The binder covers a mixed surface on SecY-interacting protein: a largely hydrophobic patch of strand and loop residues, bordered by a helix with many polar side chains.

Target sequence: MDIPEKTALIEFTTRWLNQFDYAPQSEELHAIPSPCILKTEQLTVFWQPFALQPPRDLSIVEEVVGITLHPSSHIFYGTQYAGNMTAKLADIKLTLIQAWNDDDFSNLEKNLIAHLSQQKKLKRVPTIFIAATDESTEIISLNNLTGEIVKEDLITGELTTLTQDLVSFLNKLIVIN

Starting binder, 63 residues: MKELLKEFVEELKNASPEDFDKVMEDHKKKLMEEAGMSADDAADLLNYIVAVFWFFNRKRRRR

Predicted structure:
């Protein structure tokens, strides 16, 4: 049972974790309960990824929107809980998004439903967001139709292909803190 | 247009929950006046950005 997207995500996460002596920390996630938490300090939390067994999926999003989501989207969000992880692809700085806990996963589902429903209304290609960039109006998404990873302009809906699939994207990321 | 929407995101980041409706209405008017958008199209675009923005800015949403 080889799932290349799962392997790529776990390998990227391991590379990202290796830059820390102890563990990544987040002021943003302080005081927000999660199975990821290793240690809570005055203004910050130290964390590690928490593998989901069994994995979760986005079937609720599929049901509500009435579309089939690309398999990579289920793997990307259903493999683990974690904090956000900064990286770059070539010159593009990005923050890879993961769900933090069960409540955050529910919020993810709601936000994906809203995003996809609005794309449907706007007659846009359905995408599943996976990362933020330094440009507040540009995100990194999975193209639901092709499996490509794209830079998405939220204003125009323009998609620029970055990599052919999620595996290639994750393998090409350079970790930054 | 991009500058207007960047301004929107920055203002949204700093807004209290009580100010959210005002921020939305102000920027809807800006899009209508400065970018020539219909009221419906402006509202749709802002709601789309809010859906994405709220997810990426989890700390501001958590209470």
């Amino acid at each position: 049972m080889d799932i290349p997207e799962k392997t790529a995500l776990i390998e990227f996460t391991t590379r990202w974790l290796n830059q820390f002596d102890y563990a990544p920390q987040s002021e943003e996630l302080h005081a927000i309960p999660s199975p990821c938490i290793l240690k809570t300090e005055q203004l910050t939390v130290f964390w590690q990824p928490f593998a989901l067994q069994p994995p979760r999926d986005l079937s609720i999003v599929e049901e509500v929107v009435g579309i089939t989501l690309h398999p990579s989207s289920h793997i990307f969000y259903g493999t683990q809980y974690a904090g956000n992880m900064t990286a770059k692809l070539a010159d593009i700085k990005l923050t890879l998004i993961q769900a933090w806990n069960d409540d955050d996963f529910s919020n993810l589902e709601k936000n994906l439903i809203a995003h996809l429903s609005q794309q449907k209304k706007l007659k846009r290609v359905p995408t599943i967001f996976i990362a933020a960039t330094d440009e507040s109006t540009e995100i990194i998404s999975l193209n639901n139709l092709t499996g490509e990873i794209v830079k998405e302009d939220l204003i125009t809906g323009e998609l620029t292909t970055l990599t052919q699939d999620l595996v290639s994207f994750l393998n090409k990321l350079i970790v930054i803190n | 247009m991009k500058e207007l929407l960047k301004e929107f995101v920055e203002e949204l980041k700093n807004a209290s929950p009580e100010d959210f409706d005002k921020v939305m209405e102000d920027h809807k008017k800006k899009l209508m006046e400065e970018a020539g958008m219909s009221a419906d199209d402006a509202a749709d675009l802002l709601n789309y950005i809010v859906a994405v923005f709220w997810f990426f800015n989890r700390k501001r949403r958590r209470r």

The binder's third helix lays Tyr48, Val52, Phe55 and Phe56 across this surface, which includes target Ile97, His115, Phe129, Ile139 and Leu154. Its first helix rests against target Ile155, and its basic tail reaches target Asp104. All structures and binding effects here are computational inferences, not experimental observations. Each step edits the parent sequence, meaning the best binder so far.

## Step 1: Arg61Tyr

Arg61, in the binder's tail, has no stable partner on the target. Arg61Tyr seems not to matter for predicted binding. The tyrosine finds no partner either, which probably explains the indifference, and the parent sequence stays.

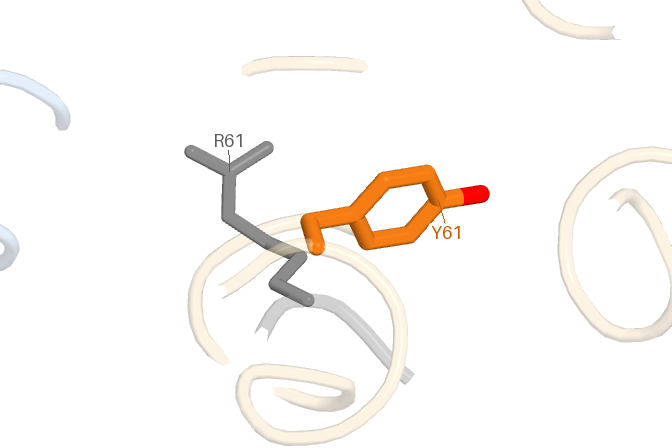
Arg61Tyr, with the old side chain gray and the new one orange; target residues, blue in these close-ups, are too distant to appear. These views use one predicted model apiece and draw its polar contacts as dashes; the text counts only contacts that most of the models share.

## Step 2: Leu45Phe and Arg58Leu

Leu45, in the third helix, grazes target Leu154 and Ile155. Arg58, in the tail, hydrogen-bonds to target Asn84 and the Gln98 backbone and forms a salt bridge with Asp104. The pair looks binding-neutral in the model and is not kept. Phe45 remains marginal and Leu58 loses the polar network, but binder Arg60 takes up Asp104, perhaps compensating.

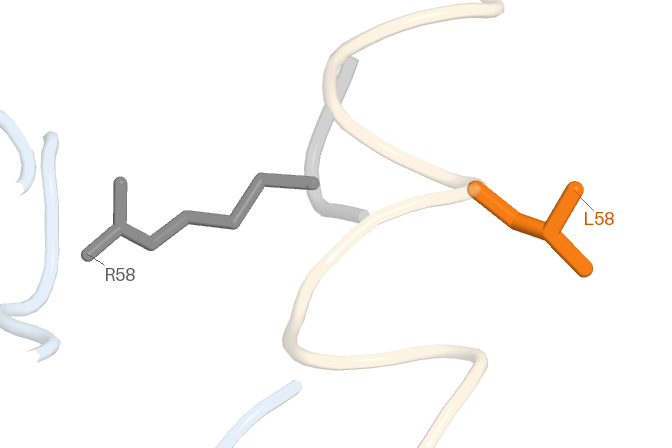
Arg58Leu, with the old binder superposed on the new pose and no target residue near enough to draw.

## Step 3: Phe56Trp

Phe56, at the end of the third helix, lies against target Ile97, Phe129, Ala131, Ala132 and Ile139. The predicted effect of Phe56Trp is neutral, so the parent sequence stands. Tryptophan retains only Ala132, while binder Arg61 gains Asp104 and Arg62 the target Glu28 backbone. These tail contacts may offset a poorer fit.

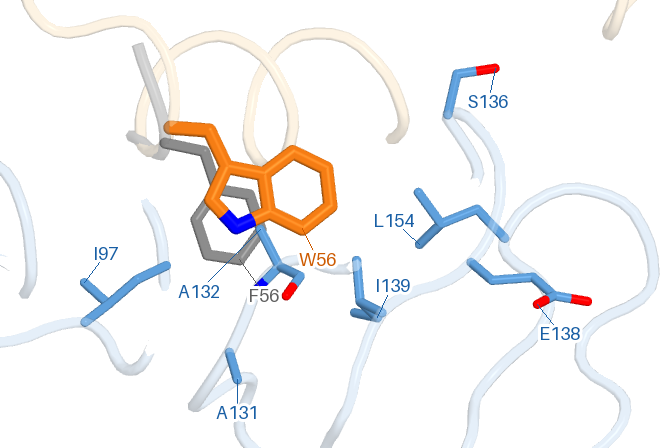
Phe56Trp among target residues including Ile97, Ala131, Ala132 and Ile139.

## Step 4: Lys59Arg and Arg62Lys

In the tail, Lys59 brushes target Glu28 and Arg62 leans on target Ile32. Swapping them seems to leave predicted binding unchanged, and neither edit is kept. Arg59 reaches target Asp104 and the Gln98 backbone, while Lys62 meets Glu28 and the His30 backbone. The charge is conserved, and the tail seems simply to redistribute its contacts.

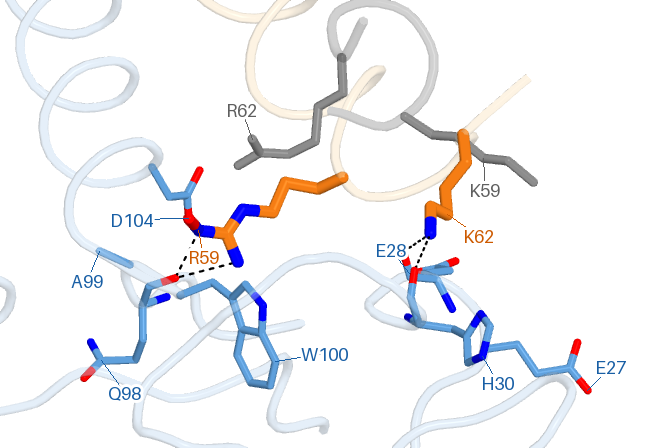
Lys59Arg and Arg62Lys near target Glu28, His30, Gln98 and Asp104, with the old binder superposed on the new pose.

## Step 5: Phe55Thr and Arg62Glu

Phe55, in the third helix, contacts target Ile97, Leu108, Asn111 and Phe129; Arg62 touches Ile32. The model treats the pair as neutral, and it is dropped. Thr55 keeps Phe129 and hydrogen-bonds to Asn111, Glu62 is unengaged, and binder Arg61 picks up Asp104. The new polar contacts may balance the lost packing.

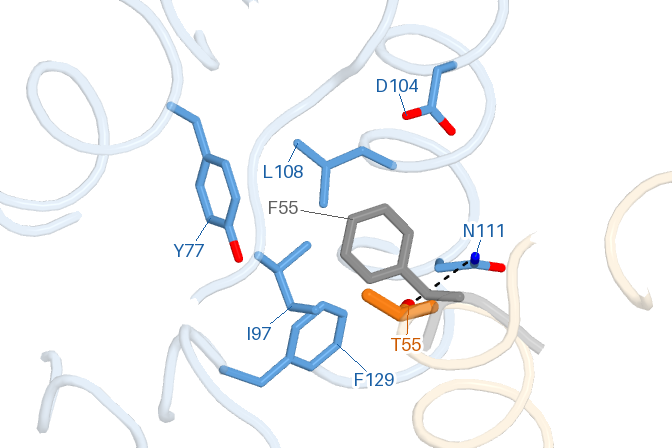
Phe55Thr beside target Ile97, Leu108, Asn111 and Phe129.

## Step 6: Asp44Ala

Asp44, in the third helix, forms a salt bridge with target Lys121. Asp44Ala has little computed effect and is not adopted. Alanine rests on target Gln118 and binder Ala51 gains Asn111, while binder Lys2 loses Asp153 and Phe56 loses Phe129. The bridge appears dispensable in this parent sequence.

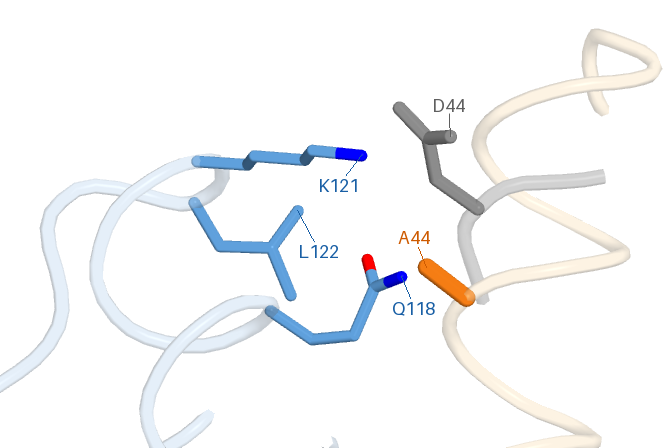
Asp44Ala with target Gln118, Lys121 and Leu122.

## Step 7: Met1Val and Asp44Asn

Met1, at the binder's N terminus, just reaches target Ile155, and Asp44 pairs with Lys121. Predicted binding seems about the same with both edits, so the parent sequence stays. The model cannot place this variant reliably, which makes the result doubtful and leaves no contacts to interpret.

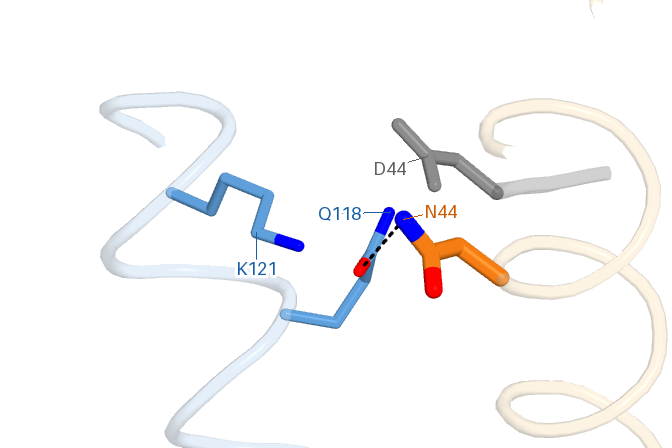
Asp44Asn with target Gln118 and Lys121.

## Step 8: Tyr48Leu

Tyr48, midway along the third helix, sits against target His115, Gln118, Gln119 and Leu154 and hydrogen-bonds to Glu152. Tyr48Leu is predicted to help binding and enters the parent sequence. Leucine gives up the hydrogen bond but keeps the packing and adds target Leu122 and Arg124. Binder Asp44 trades its salt bridge for contact with Leu122, and Leu45 settles on Ile155. The smaller side chain probably lets the helix seat more snugly.

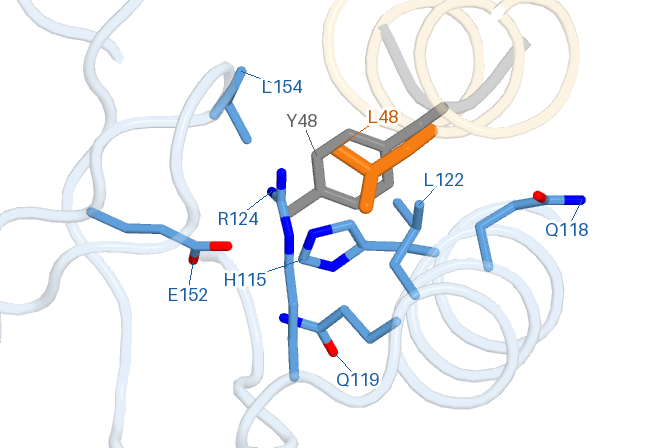
Tyr48Leu among target His115, Gln118, Gln119, Leu122, Arg124, Glu152 and Leu154.

## Step 9: Phe56Ile

Phe56 covers the target's hydrophobic patch around Ile97, Phe129 and Ile139. The predicted effect of Phe56Ile is detrimental, and it is discarded. Isoleucine touches only target Thr95, and the binder shifts. Since tryptophan was tolerated earlier, the position may need aromatic bulk; isoleucine's branching also suits a helix less well.

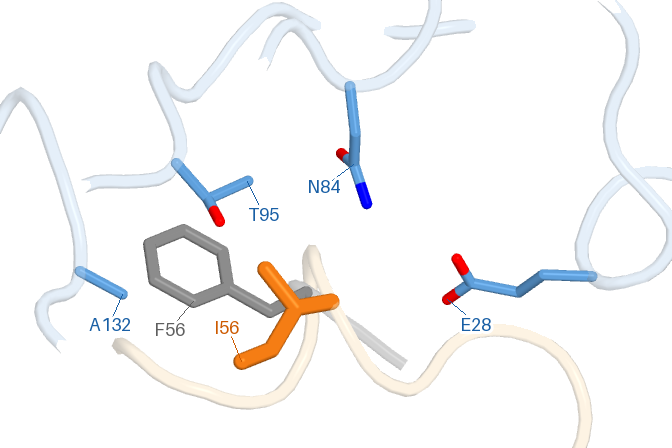
Phe56Ile near target Glu28, Asn84, Thr95 and Ala132, with the old binder superposed on the new pose.

## Step 10: Phe55Gly and Arg63Glu

Phe55 now contacts target Ile97, Asn107, Leu108, Asn111 and Phe129, while the terminal Arg63 skims Glu27 and Glu28. Together the edits seem to hurt predicted binding and are rejected. Neither new residue holds a contact, and the pose moves. Glycine, unlike the earlier threonine, offers no side chain and may loosen the helix, but placing glutamate near an acidic stretch could also contribute.

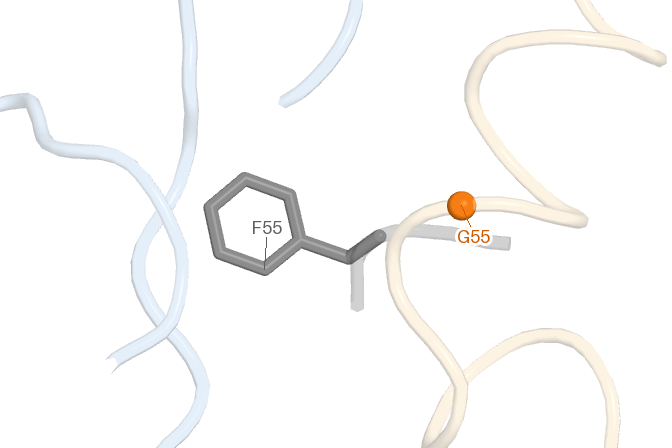
Phe55Gly, with the old binder superposed on the new pose and no target residue within drawing range.

## Step 11: Met1Phe and Lys2Leu

Met1 and Lys2, at the start of the first helix, both rest on target Ile155. The pair weakens modelled binding and is not kept. Both replacements still touch Ile155, but binder Lys6 loses its salt bridge to target Glu135. The added hydrophobicity apparently finds no new partner, though neither edit can be singled out.

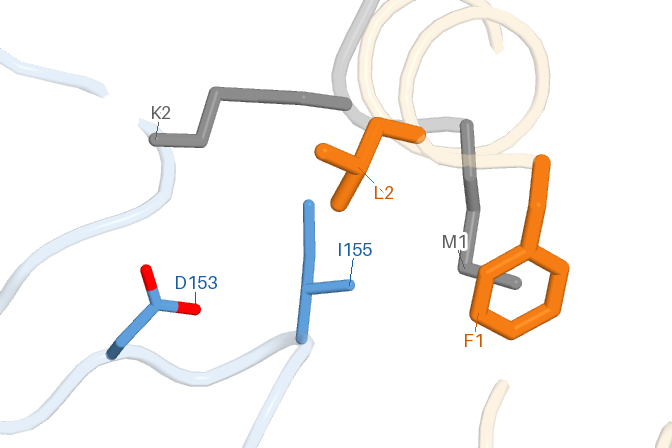
Met1Phe and Lys2Leu beside target Asp153 and Ile155.

## Step 12: Val50Asn

Val50, in the third helix, makes no lasting contact with the target. The predicted effect of Val50Asn is strongly favorable, and it joins Leu48 in the parent sequence. Asparagine only grazes target Asn111. Elsewhere, binder Leu5 gains Thr137 and Asp44 hydrogen-bonds to Gln118, while Lys2 loses Ile155 and Leu48 loses Gln119 and Leu154. The helix may be reseating, but these contacts do not explain so large a gain.

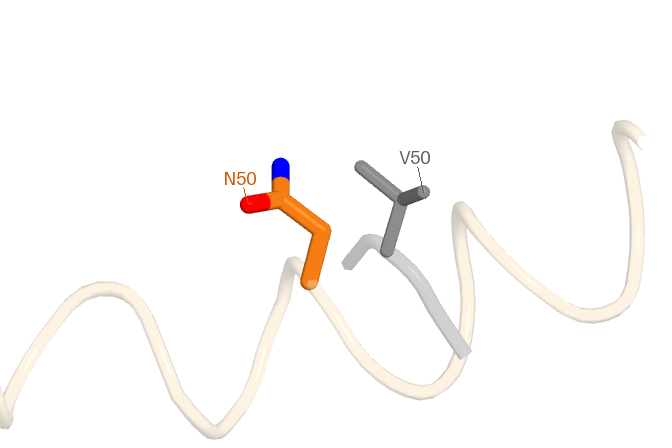
Val50Asn, with no target residue close enough to show.

## Step 13: Asp44Asn and Arg62Leu

Asp44 now hydrogen-bonds to target Gln118 and again pairs with Lys121. Arg62 hydrogen-bonds to target Asn107 and Asn111, close to the like charge of Lys110. The edits seem to hurt predicted binding and are dropped. Asn44 merely rests on Gln118, and Leu62 brushes Ile32. Both sites lose polar contacts, so either could be responsible.

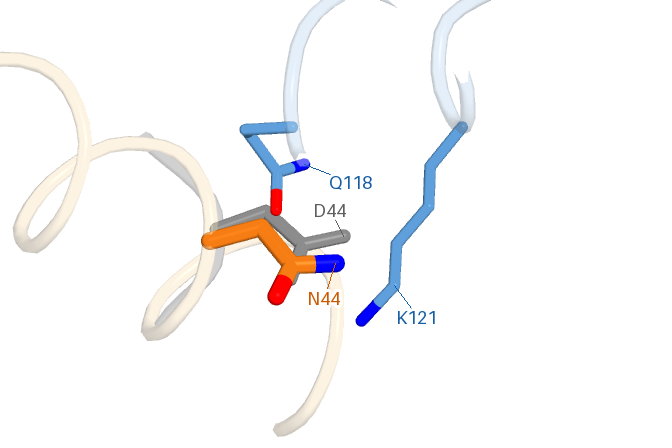
Asp44Asn next to target Gln118 and Lys121.

## Step 14: Asp44Asn

The same edit comes alone, at the aspartate that engages target Gln118 and Lys121. It too lowers predicted binding, and the parent sequence stays. Asparagine loses the hydrogen bond and salt bridge, and binder Ile49 leaves target Leu154. This edit could therefore account for the previous result: the charge seems useful in this pose, though it was dispensable in the starting design.

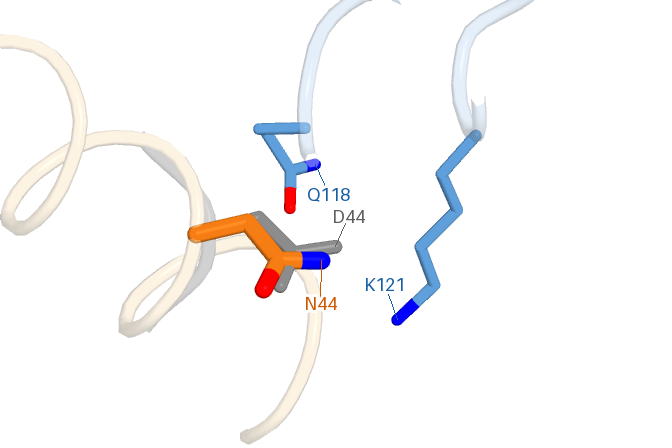
Asp44Asn on its own, with target Gln118 and Lys121.

## Step 15: Asp44Tyr

Here an aromatic ring replaces the carboxylate facing target Gln118 and Lys121. The computed effect is unfavorable, and the edit is discarded. Tyrosine contacts target His115, Gln118, Gln119, Leu122 and Arg124 and hydrogen-bonds to Gln119. That broader footprint apparently fails to repay the lost salt bridge, perhaps because it intrudes on the site binder Leu48 uses.

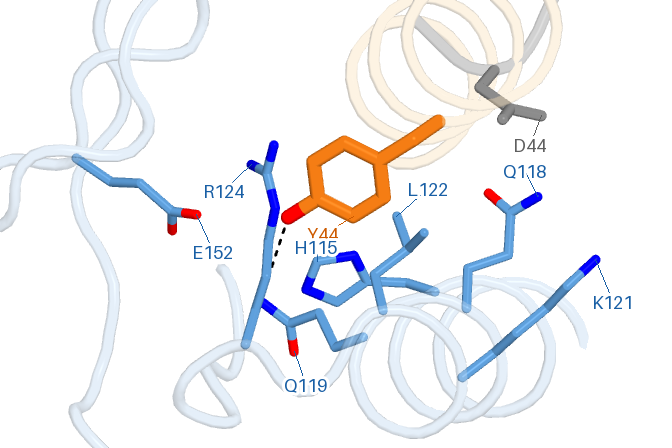
Asp44Tyr among target residues including His115, Gln118, Gln119, Lys121, Leu122 and Arg124.

## Step 16: Phe53Gln and Phe56Glu

In the third helix, Phe53 lies on target Ala132 and Ser136, and Phe56 on Thr95, Ile97 and Ala132. The pair seems to hurt predicted binding badly and is rejected. Gln53 disengages, Glu56 keeps only Ala132, and binder Asp44 and Leu48 both lose interactions with Gln118. Polar and charged groups are probably poor cover for this largely nonpolar patch, though their separate costs are unknown.

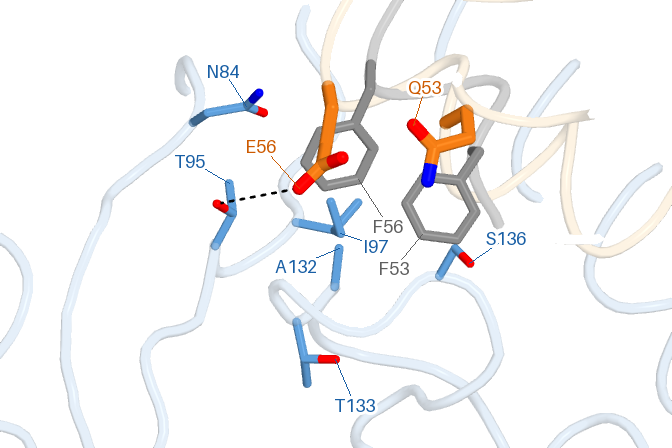
Phe53Gln and Phe56Glu near target Thr95, Ile97, Ala132 and Ser136.

## Step 17: Met1Arg

Met1 rests against target Ile155. Met1Arg sharply reduces modelled binding and is not kept. Arginine makes only glancing contact with Ile155, while binder Leu48 regains Leu154. A charged group may suit this hydrophobic spot poorly, but the contacts hardly explain the size of the drop.

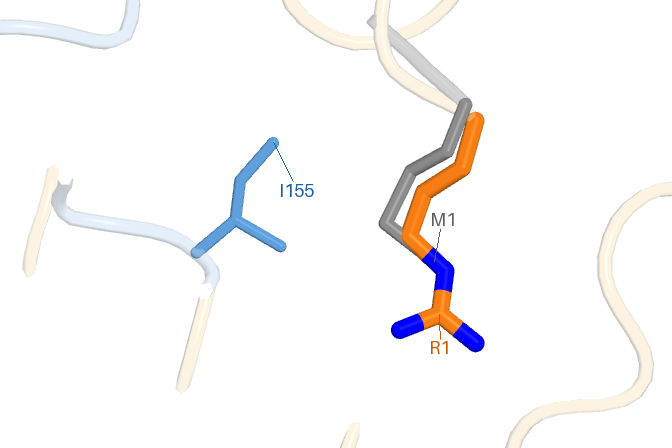
Met1Arg beside target Ile155.

## Step 18: Leu5Asp and Arg62Gln

Leu5, in the first helix, contacts target Thr137 and Ile155; Arg62 hydrogen-bonds to Asn107 and Asn111. The predicted effect is strongly detrimental, so the parent sequence stands. Asp5 keeps only Ile155, Gln62 moves to Ile32, and binder Asp44 leaves Gln118. A carboxylate against isoleucine is a plausible cause, especially as earlier changes at position 62 were tolerated, but the edits are not separated.

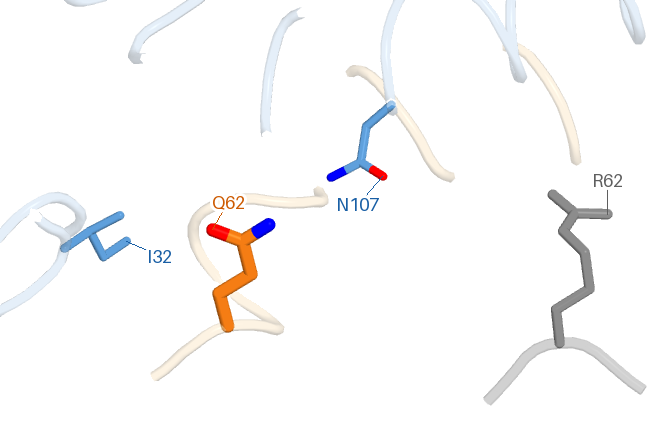
Arg62Gln with target Ile32 and Asn107, the old binder superposed on the new pose.

## Step 19: Asp44Ala and Val52Ala

Asp44 holds target Gln118 and Lys121, and Val52, further along the helix, sits on Phe129 and Ile139. The pair is predicted to help binding and is carried forward. Ala44 meets target Leu122 and Ala52 meets Leu154, while binder Leu48 regains Gln119 and forms a backbone hydrogen bond with His115. Small, helix-favoring side chains may allow a closer approach that outweighs the lost salt bridge. Asp44Ala alone was neutral in a different parent sequence, so the credit cannot be divided.

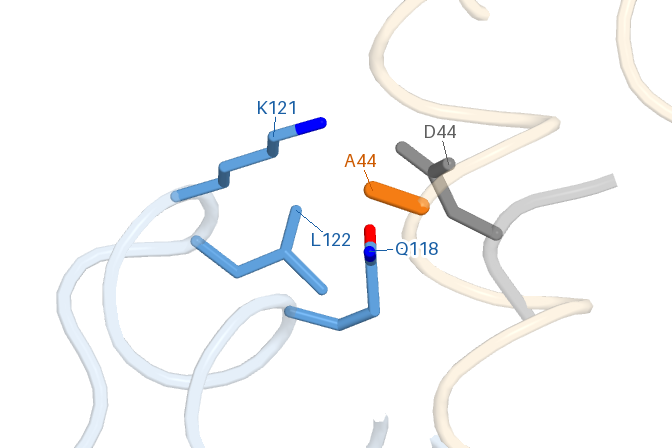
Asp44Ala near target Gln118, Lys121 and Leu122.

## What the target wants

The best design carries Asp44Ala, Tyr48Leu, Val50Asn and Val52Ala. Its modelled interface is confident, and its predicted binding is far better than at the start.

Final sequence: MKELLKEFVEELKNASPEDFDKVMEDHKKKLMEEAGMSADDAAALLNLINAAFWFFNRKRRRR

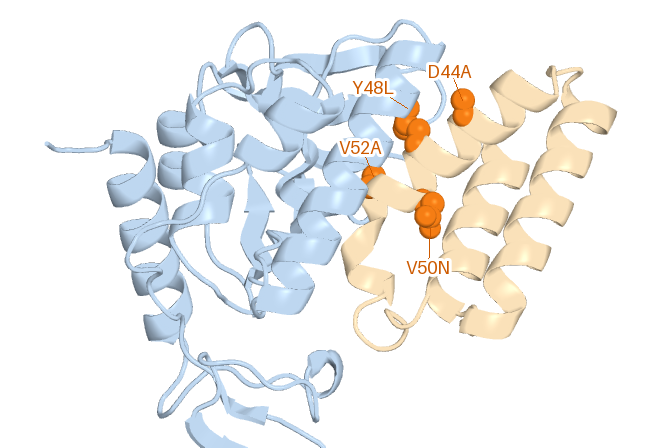
The final complex, with the target pale blue, the binder pale orange and the changed side chains as orange spheres.

The predictions favor a third helix that is compact in the middle and aromatic at its end. Leucine at binder position 48 fits among target His115, Gln118, Gln119 and Arg124, flanked by the paired alanines at 44 and 52 against Leu122 and Leu154. Asparagine is favored at 50, for reasons the contacts leave open. In the final pose, binder Phe53 covers Ile139 and Leu154, Trp54 occupies the Ile97, Leu108 and Phe129 site, and Phe55 lies on Ile97 and Ala132. Position 56 no longer makes a clear contact, although earlier predictions preferred an aromatic there.

At the edges, the predictions favor keeping binder Met1 and Leu5 on target Ile155, Lys6 opposite Glu135, and an arginine within reach of Asp104, a role Arg58 and Arg61 share in the final pose. They argue against a large ring at 44 or 48, asparagine at 44 and isoleucine at 56. They also disfavor arginine at 1 and, on evidence from paired edits, aspartate at 5 and glycine or wholesale polar replacement among the aromatics.